Nanobody design against a Roseovarius DUF6497 family protein

A phenylalanine at the very end of the target chain marked this site on a DUF6497 family protein from Roseovarius. In the starting model, side chains from the nanobody's framework and all three CDR loops surrounded it. All structures and outcomes here were computed, and none was tested by experiment.

Target sequence: MSFLALPSVAEPVTLPSGGQVDLHEILTESGDDAKVTRLRYVTIGYAPDAAGQDSTLRDATFLCQNRALPILSQPTDGQTIIISLADRAAPFGVMDASVAQIFEVFTVRNDTCIWEAF

Starting nanobody: EVQLVESGGGLVQPGGSLRLSCAASGYTFGIDKMGWYRQAPGKGREFVAAIEWSGSTIYADSVKGRFTISRDNSKNTVYLQMNSLRAEDTAVYYCAARGFFSVVRSYWGQGTQVTVSS

Predicted starting complex, target first:
């Protein structure tokens, strides 16, 4: 259709809640059972664990559906996408109580992010 | 690993109340979200409520205003106070928990029966 436009440097994303986030890191893990892709976002100017859970779930769902799926280009049914929101960058796998963060898990089905509460 | 043990189920009349408890034991480091699903006969599992380590809660629309979830982090225990019970709340209620480090570390209890009947 058109020539390939390379993604620019990660642009801030404005969330349905009105907050903004930057994509900090993408981690992809392939196990025996399923592909897992983690998109780690850093918020600009708000703490994600202080926002109402309904608002945060709406924001994470938006990111999964409108950013993660397009970035993956060919997501596979049954694939897991994890959206995390943190108030600052932190090393993956380190629980640091001074970092305000949440994450939500989605399963991809028919190009749709289906929320997994647990 | 982590084990979840539910209690508090039973038979109650419409309009009545029950309080479910679920205690996590074993290696509980990294559990950041606990909550409940339920499954009625012949139906799939339905999300009921969740509570994060921070105390932030989310409820299914069908239970908002009637159910209250809470947790005691010192006991790794989550509670579900169910008020104004209706026949449609009849189900097996499953405790669930999620680990911060891995999506594959979701934990499930064996369930407790709640029956709302005249």
């Amino acid at each position: 259709m058109s020539f390939l436009a390379l993604p620019s440097v990660a642009e801030p994303v404005t969330l349905p809640s009105g907050g903004q986030v930057d994509l900090h890191e993408i981690l992809t893990e392939s196990g025996d059972d399923a592909k897992v892709t983690r998109l780690r976002y850093v918020t600009i100017g708000y703490a994600p664990d202080a926002a109402g859970q309904d608002s945060t779930l709406r924001d994470a769902t938006f990111l999964c559906q409108n950013r993660a799926l397009p970035i993956l280009s060919q997501p596979t049914d049954g694939q897991t996408i994890i959206i995390s929101l943190a108030d600052r960058a932190a090393p993956f796998g380190v629980m640091d109580a001074s970092v305000a963060q949440i994450f939500e898990v989605f399963t991809v089905r028919n190009d749709t992010c289906i929320w997994e509460a647990f | 690993e982590v084990q979840l043990v539910e209690s508090g189920g039973g038979l109650v009349q419409p309009g009545g109340s029950l309080r479910l408890s679920c205690a996590a034991s074993g290696y509980t480091f990294g559990i950041d979200k606990m909550g409940w699903y339920r499954q009625a006969p012949g139906k799939g599992r339905e999300f009921v409520a969740a509570i994060e380590w921070s105390g932030s809660t989310i409820y299914a629309d069908s239970v908002k205003g009637r159910f209250t979830i809470s947790r005691d982090n010192s006991k790794n225990t989550v509670y579900l106070q169910m008020n104004s019970l209706r026949a449609e709340d009849t189900a097996v209620y499953y405790c669930a928990a999620r680990g911060f480090f891995s999506v594959v570390r979701s934990y499930w209890g064996q369930g407790t029966q709640v029956t709302v009947s005249s």

Residues are numbered sequentially along each chain, not by an antibody scheme. Beside that terminal Phe118, the target offered Glu104, which paired with binder Lys33 and Arg98, and a hydrophobic patch at Met95 and Phe103 beneath CDR3. Each trial was compared with the template, the best design up to that point.

Trial 1, F100Y in CDR3, was predicted to be tolerated, and the template stayed as it was. The tyrosine kept target Phe103, exchanged Met95 for Phe92 and made a backbone hydrogen bond to target Arg38, apparently an even trade.

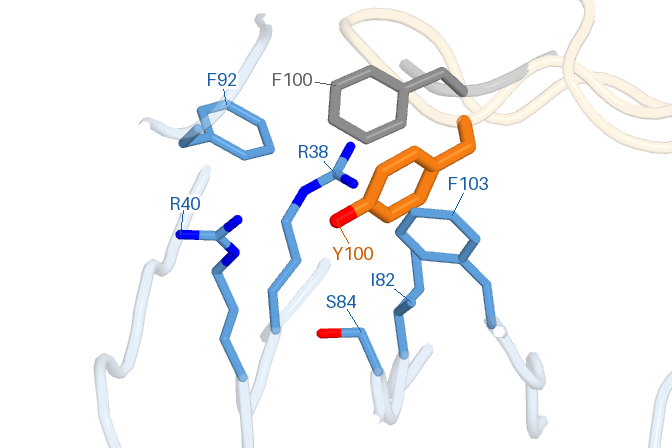
F100Y near target Arg38, Phe92 and Phe103, with the old side chain gray, the new one orange and target residues blue. Throughout, dashed lines are the polar contacts of just the one model drawn; the text counts only contacts that most of the models share.

Trial 2 combined F29V+V103P, and the modelled interface improved, so both changes were kept. Binder Phe29 in CDR1 had grazed target Met95, and Val103 in CDR3 had rested against target Ile82. Neither replacement made a lasting contact, but binder Arg98 gained target Val105 and a hydrogen bond to the Glu116 backbone. Proline may have restrained CDR3 in a useful shape, although neither change was tested alone.

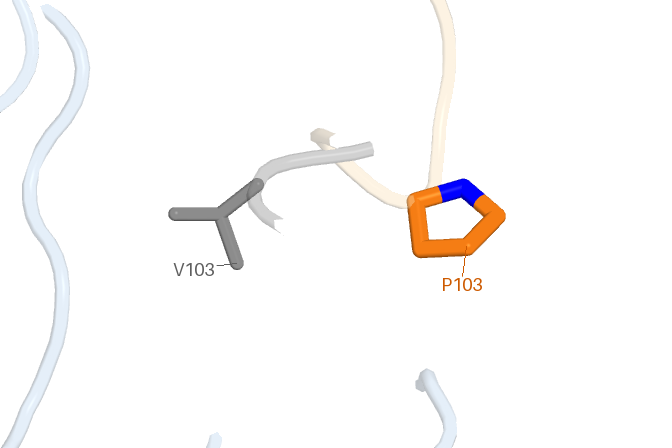
V103P, with no target residue close enough to be drawn.

In trial 3, I58Y in CDR2 was expected to reduce affinity and was dropped. Isoleucine had lain against target Trp115, whereas tyrosine reached Gln53 and hydrogen-bonded to Glu104. Binder Phe100 also lost target Phe92. The new polar bond seemingly did not repay the lost hydrophobic contacts.

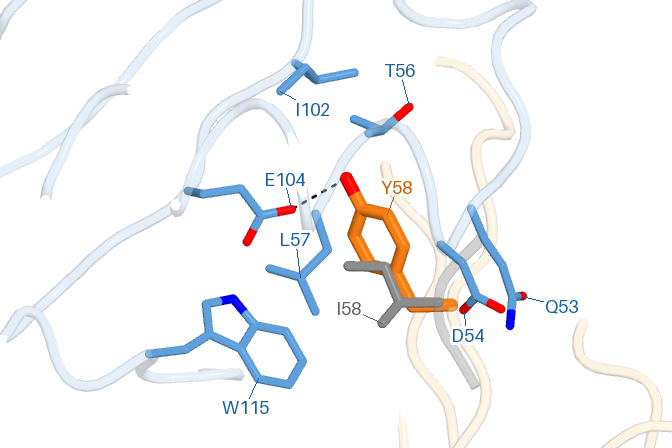
I58Y among target Gln53, Glu104 and Trp115.

Trial 4, S102Y+S106N in CDR3, was predicted to be severely damaging. Binder Ser102 had hydrogen-bonded to target Glu29, and Ser106 had brushed target Phe118. The variant could not be placed reliably on the target and was discarded. Larger side chains may have crowded these sites, but the blame could not be divided between them.

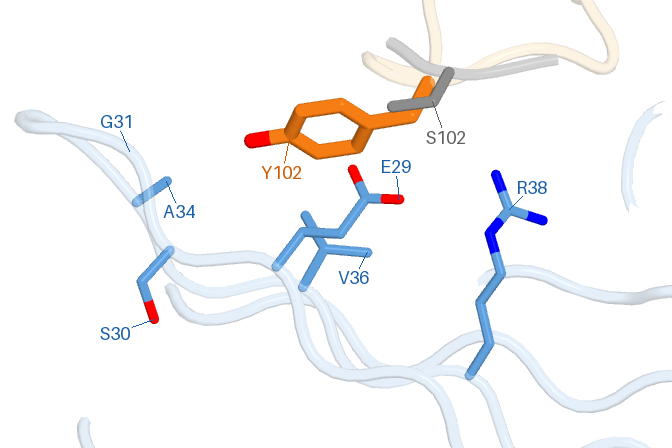
S102Y near target Glu29 and Arg38.

With D32G in trial 5, the modelled interface held level, and the template kept aspartate. Glycine gave up this CDR1 position's contact with target Phe103, and binder Arg98 lost its hydrogen bond to that residue's backbone. New contacts, including binder Ile31 against target Met95, may have compensated.

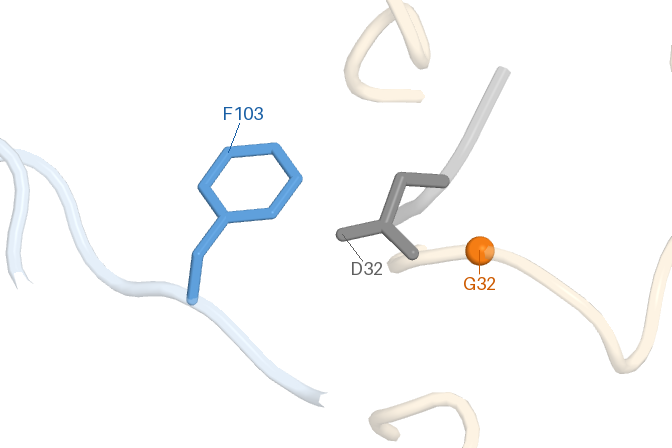
D32G beside target Phe103.

Trial 6, V104L in CDR3, left predicted affinity about the same and was not adopted. Valine had only skimmed target Arg38 and Ile82, while the longer leucine settled against Ile82 and Val105. This extra hydrophobic contact brought no evident benefit.

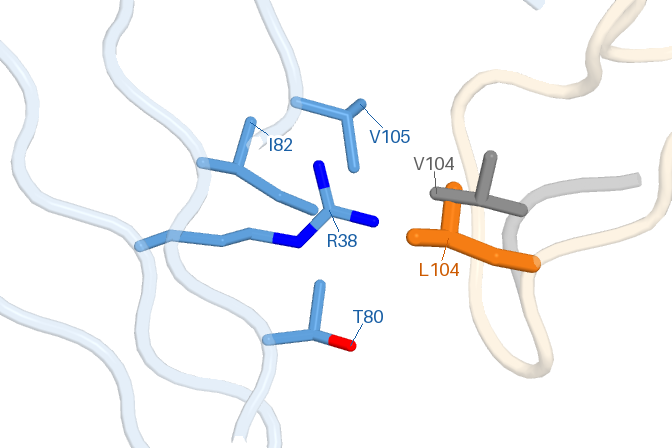
V104L near target Arg38, Ile82 and Val105.

In trial 7, K33R in CDR1 was predicted to stabilize the complex and entered the template. Like lysine, arginine formed a salt bridge with target Glu104, hydrogen-bonded to the Ala117 backbone and lay against Phe118. Nearby, binder Arg98 gained a salt bridge with target Glu104 while losing Val105 and Glu116. The flat, broad guanidinium group may have better suited a place between a carboxylate and an aromatic ring.

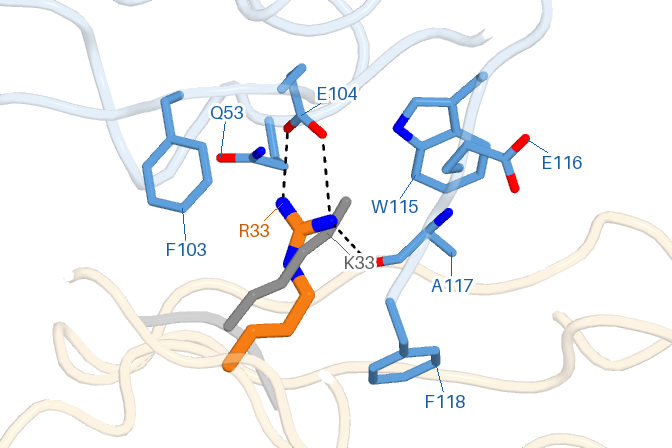
K33R among target Glu104, Ala117 and Phe118.

Trial 8 introduced G35A, and the modelled interface deteriorated sharply, so glycine stayed. This CDR1 residue had been in faint contact with target Phe118, and the alanine variant gave no dependable binding arrangement. Even a methyl group may have taken space that the terminal ring needed.

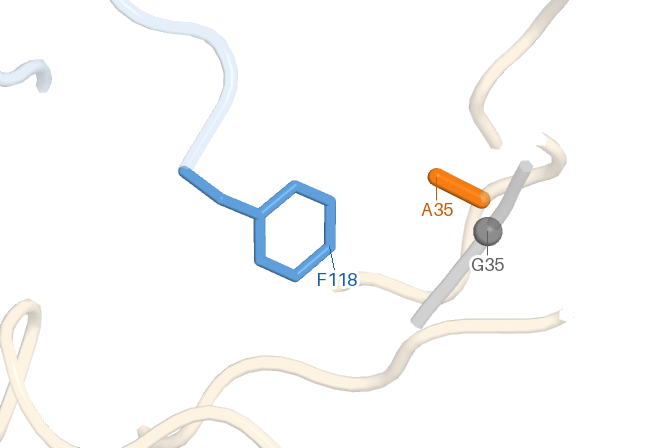
G35A beside target Phe118.

S102G, in trial 9, was predicted to destabilize the complex and was set aside. The binder's serine had hydrogen-bonded to target Glu29 and touched Phe92. Glycine replaced both contacts with a backbone hydrogen bond to target Arg38, while binder Phe100 lost target Met95 and Gln101. The hydroxyl probably helped hold CDR3 in position.

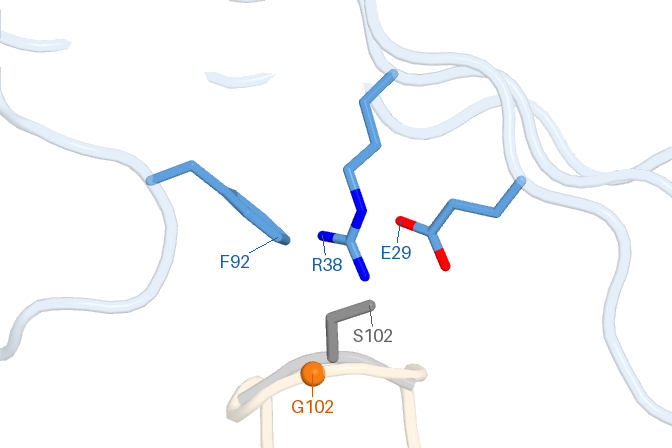
S102G near target Glu29, Arg38 and Phe92.

Trial 10, F100L, was predicted to be tolerated but was not carried forward. Leucine kept target Phe103, exchanged Met95 and Gln101 for Val105, and made a backbone hydrogen bond to Arg38. The binder's neighbouring Phe101 gained target Phe92 and Phe103, perhaps covering for the missing ring.

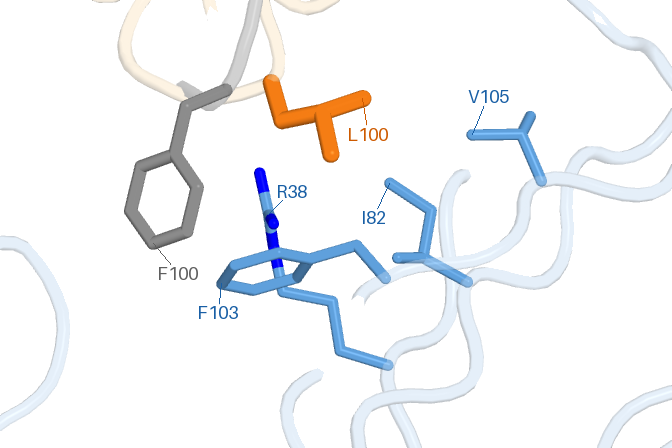
F100L among target Arg38, Phe103 and Val105.

In trial 11, E52Y in CDR2 was expected to enhance affinity and became part of the template. The binder's glutamate had sat close to target Glu104, putting like charges together. Tyrosine hydrogen-bonded to that carboxylate and leaned on target Gln53, plausibly turning repulsion into attraction. Binder Ser56 also gained a hydrogen bond to target Asp49, and Arg33 one to the target's Phe103 backbone, although binder Arg98 lost its salt bridge.

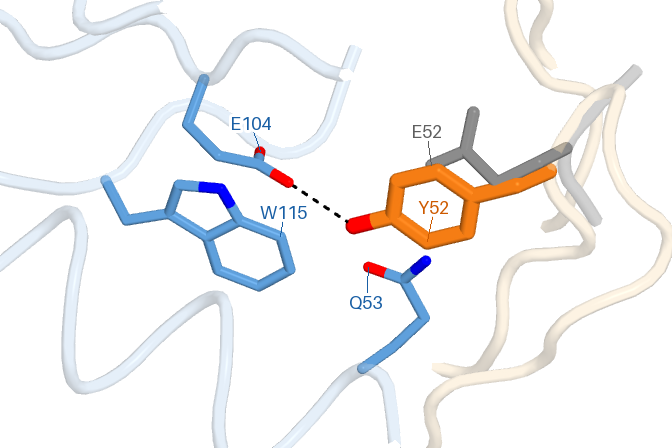
E52Y near target Gln53, Glu104 and Trp115.

Trial 12 repeated S102G on the updated template, and the modelled interface deteriorated. Glycine again traded target Glu29 and Phe92 for a backbone bond to Arg38, and binder Phe100 again lost target Met95. Serine was retained, and the repetition supported its inferred role in positioning the loop.

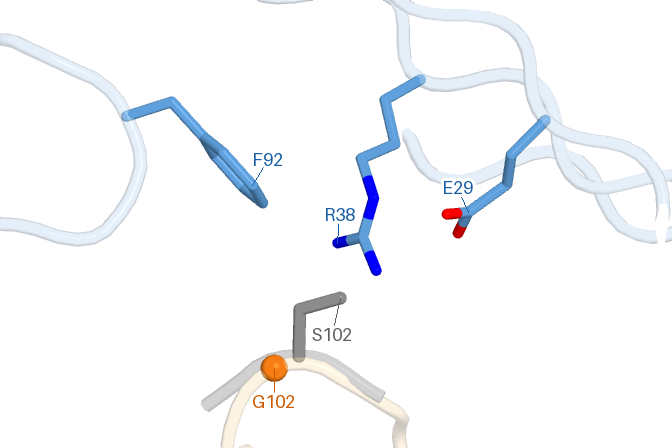
S102G beside target Glu29, Arg38 and Phe92.

Trial 13 returned to F100L, which was now predicted to be damaging and was rejected. In this template the phenylalanine spanned target Val94, Met95, Gln101 and Phe103, of which leucine held only Phe103. Binder Phe101 picked up nothing this time, which may explain why a change tolerated earlier had become costly.

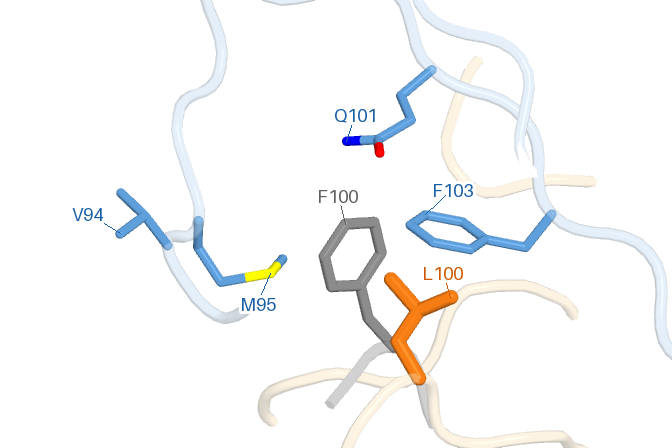
F100L near target Val94, Met95, Gln101 and Phe103.

In trial 14, I58V was expected to reduce affinity, and isoleucine remained. By now it lay along a target helix, touching Gln53, Asp54 and Leu57. Valine, one carbon smaller, reached only Gln53, and binder Ser56 lost its bond to target Asp49. The extra reach seemed to help seat CDR2.

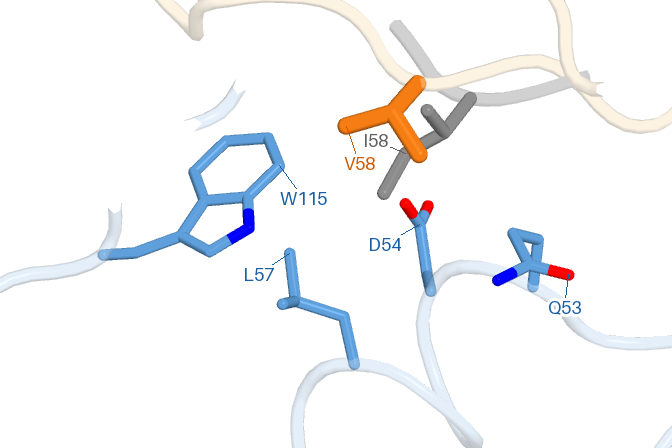
I58V beside target Gln53, Asp54 and Leu57.

Trial 15 paired G99Q+F100Y in CDR3, was predicted to destabilize the complex and was not kept. Glycine had lightly touched target Phe103, while glutamine found no stable partner. Tyrosine retained target Met95 and Phe103 but lost Val94 and Gln101. Since F100Y alone had been tolerated only on the starting design, either change could have been responsible.

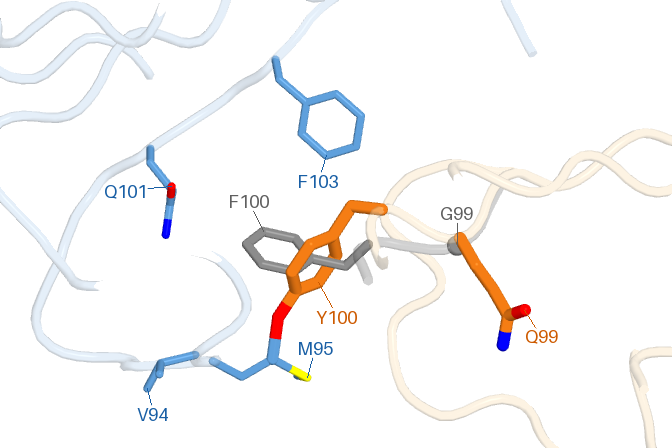
G99Q+F100Y near target Val94, Met95, Gln101 and Phe103.

With D32L in trial 16, the modelled interface deteriorated greatly, and the template stood. Leucine touched target Phe103 as aspartate had, but the nanobody shifted, and CDR2 lost contacts with target Asp49, Gln53 and Asp54. Because glycine had been tolerated here, added hydrophobic bulk was a likelier cause than loss of the charge.

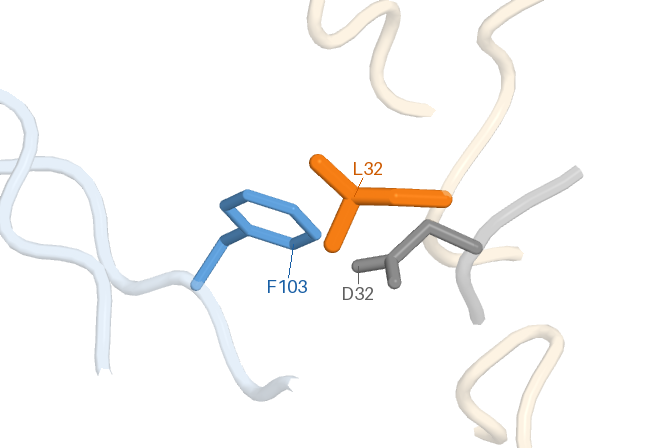
D32L beside target Phe103.

Trial 17, M34Y in CDR1, was predicted to be damaging and was dropped. Both methionine and tyrosine made only marginal contact with target Phe118, so the contacts did not explain the result.

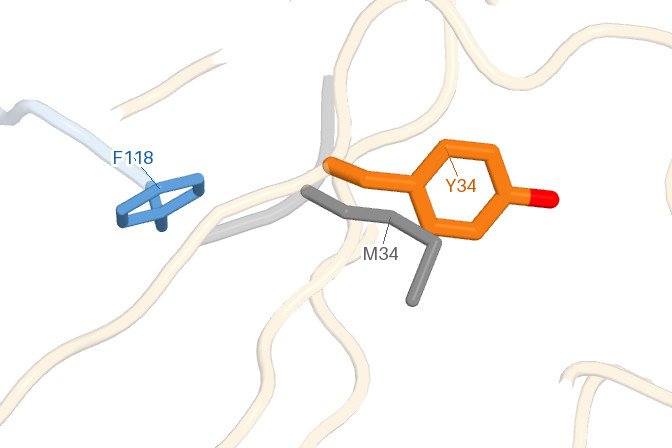
M34Y near target Phe118.

In trial 18, I58S+F100Y was expected to reduce affinity substantially and was discarded. Serine kept target Gln53 but lost Asp54 and Leu57. Tyrosine gained target Phe92 and a hydrogen bond to Gln101 while leaving Val94 and Met95. Binder Tyr52 also lost its bond to target Glu104. Loosening CDR2 and CDR3 together may account for the size of the decline.

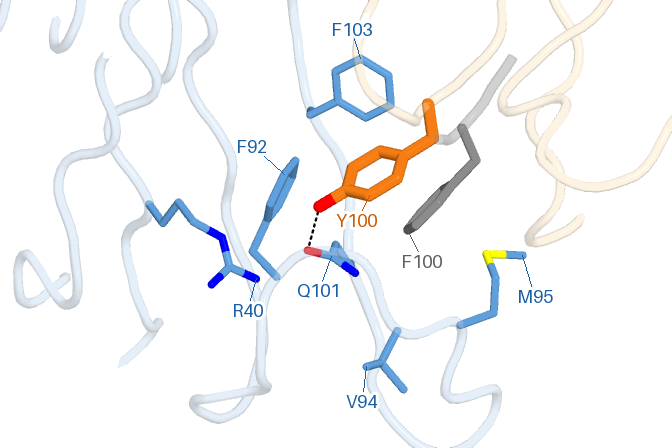
F100Y among target Phe92, Val94, Met95, Gln101 and Phe103.

The best design overall was the template from trial 11, carrying F29V+K33R+E52Y+V103P. Its modelled interface was far better than that of the starting design, although confidence in it was only moderate.

Final nanobody: EVQLVESGGGLVQPGGSLRLSCAASGYTVGIDRMGWYRQAPGKGREFVAAIYWSGSTIYADSVKGRFTISRDNSKNTVYLQMNSLRAEDTAVYYCAARGFFSPVRSYWGQGTQVTVSS

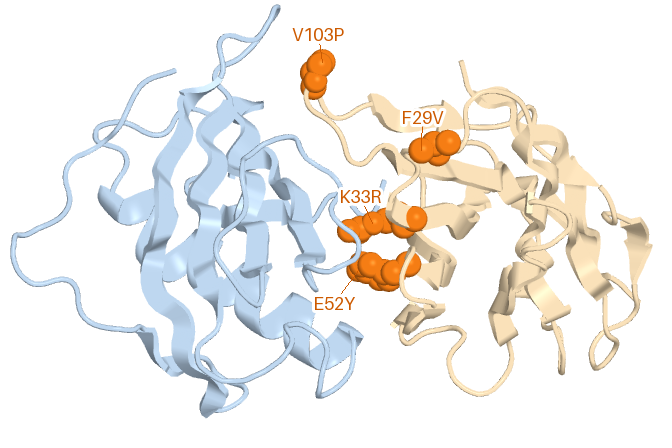
The final complex, with the target pale blue, the binder pale orange and the changed side chains as orange spheres.

The predictions favored a binder that enclosed target Phe118 with Arg33, Phe47, Ala50, Ala96 and Arg98, keeping glycine at position 35. Target Glu104 was best met by positive charge and hydrogen-bond donors, namely binder Arg33 and Tyr52. They also favored isoleucine at binder position 58 against the target helix, phenylalanine at 100 across the target's Met95 and Phe103 patch, and a small hydroxyl side chain at 102 facing target Glu29. Binder Val29 and Pro103 were supported as a pair. The models argued against an acid at binder position 52, a larger or smaller residue at 58, glycine at 102, and added bulk at 32, 34 or 35.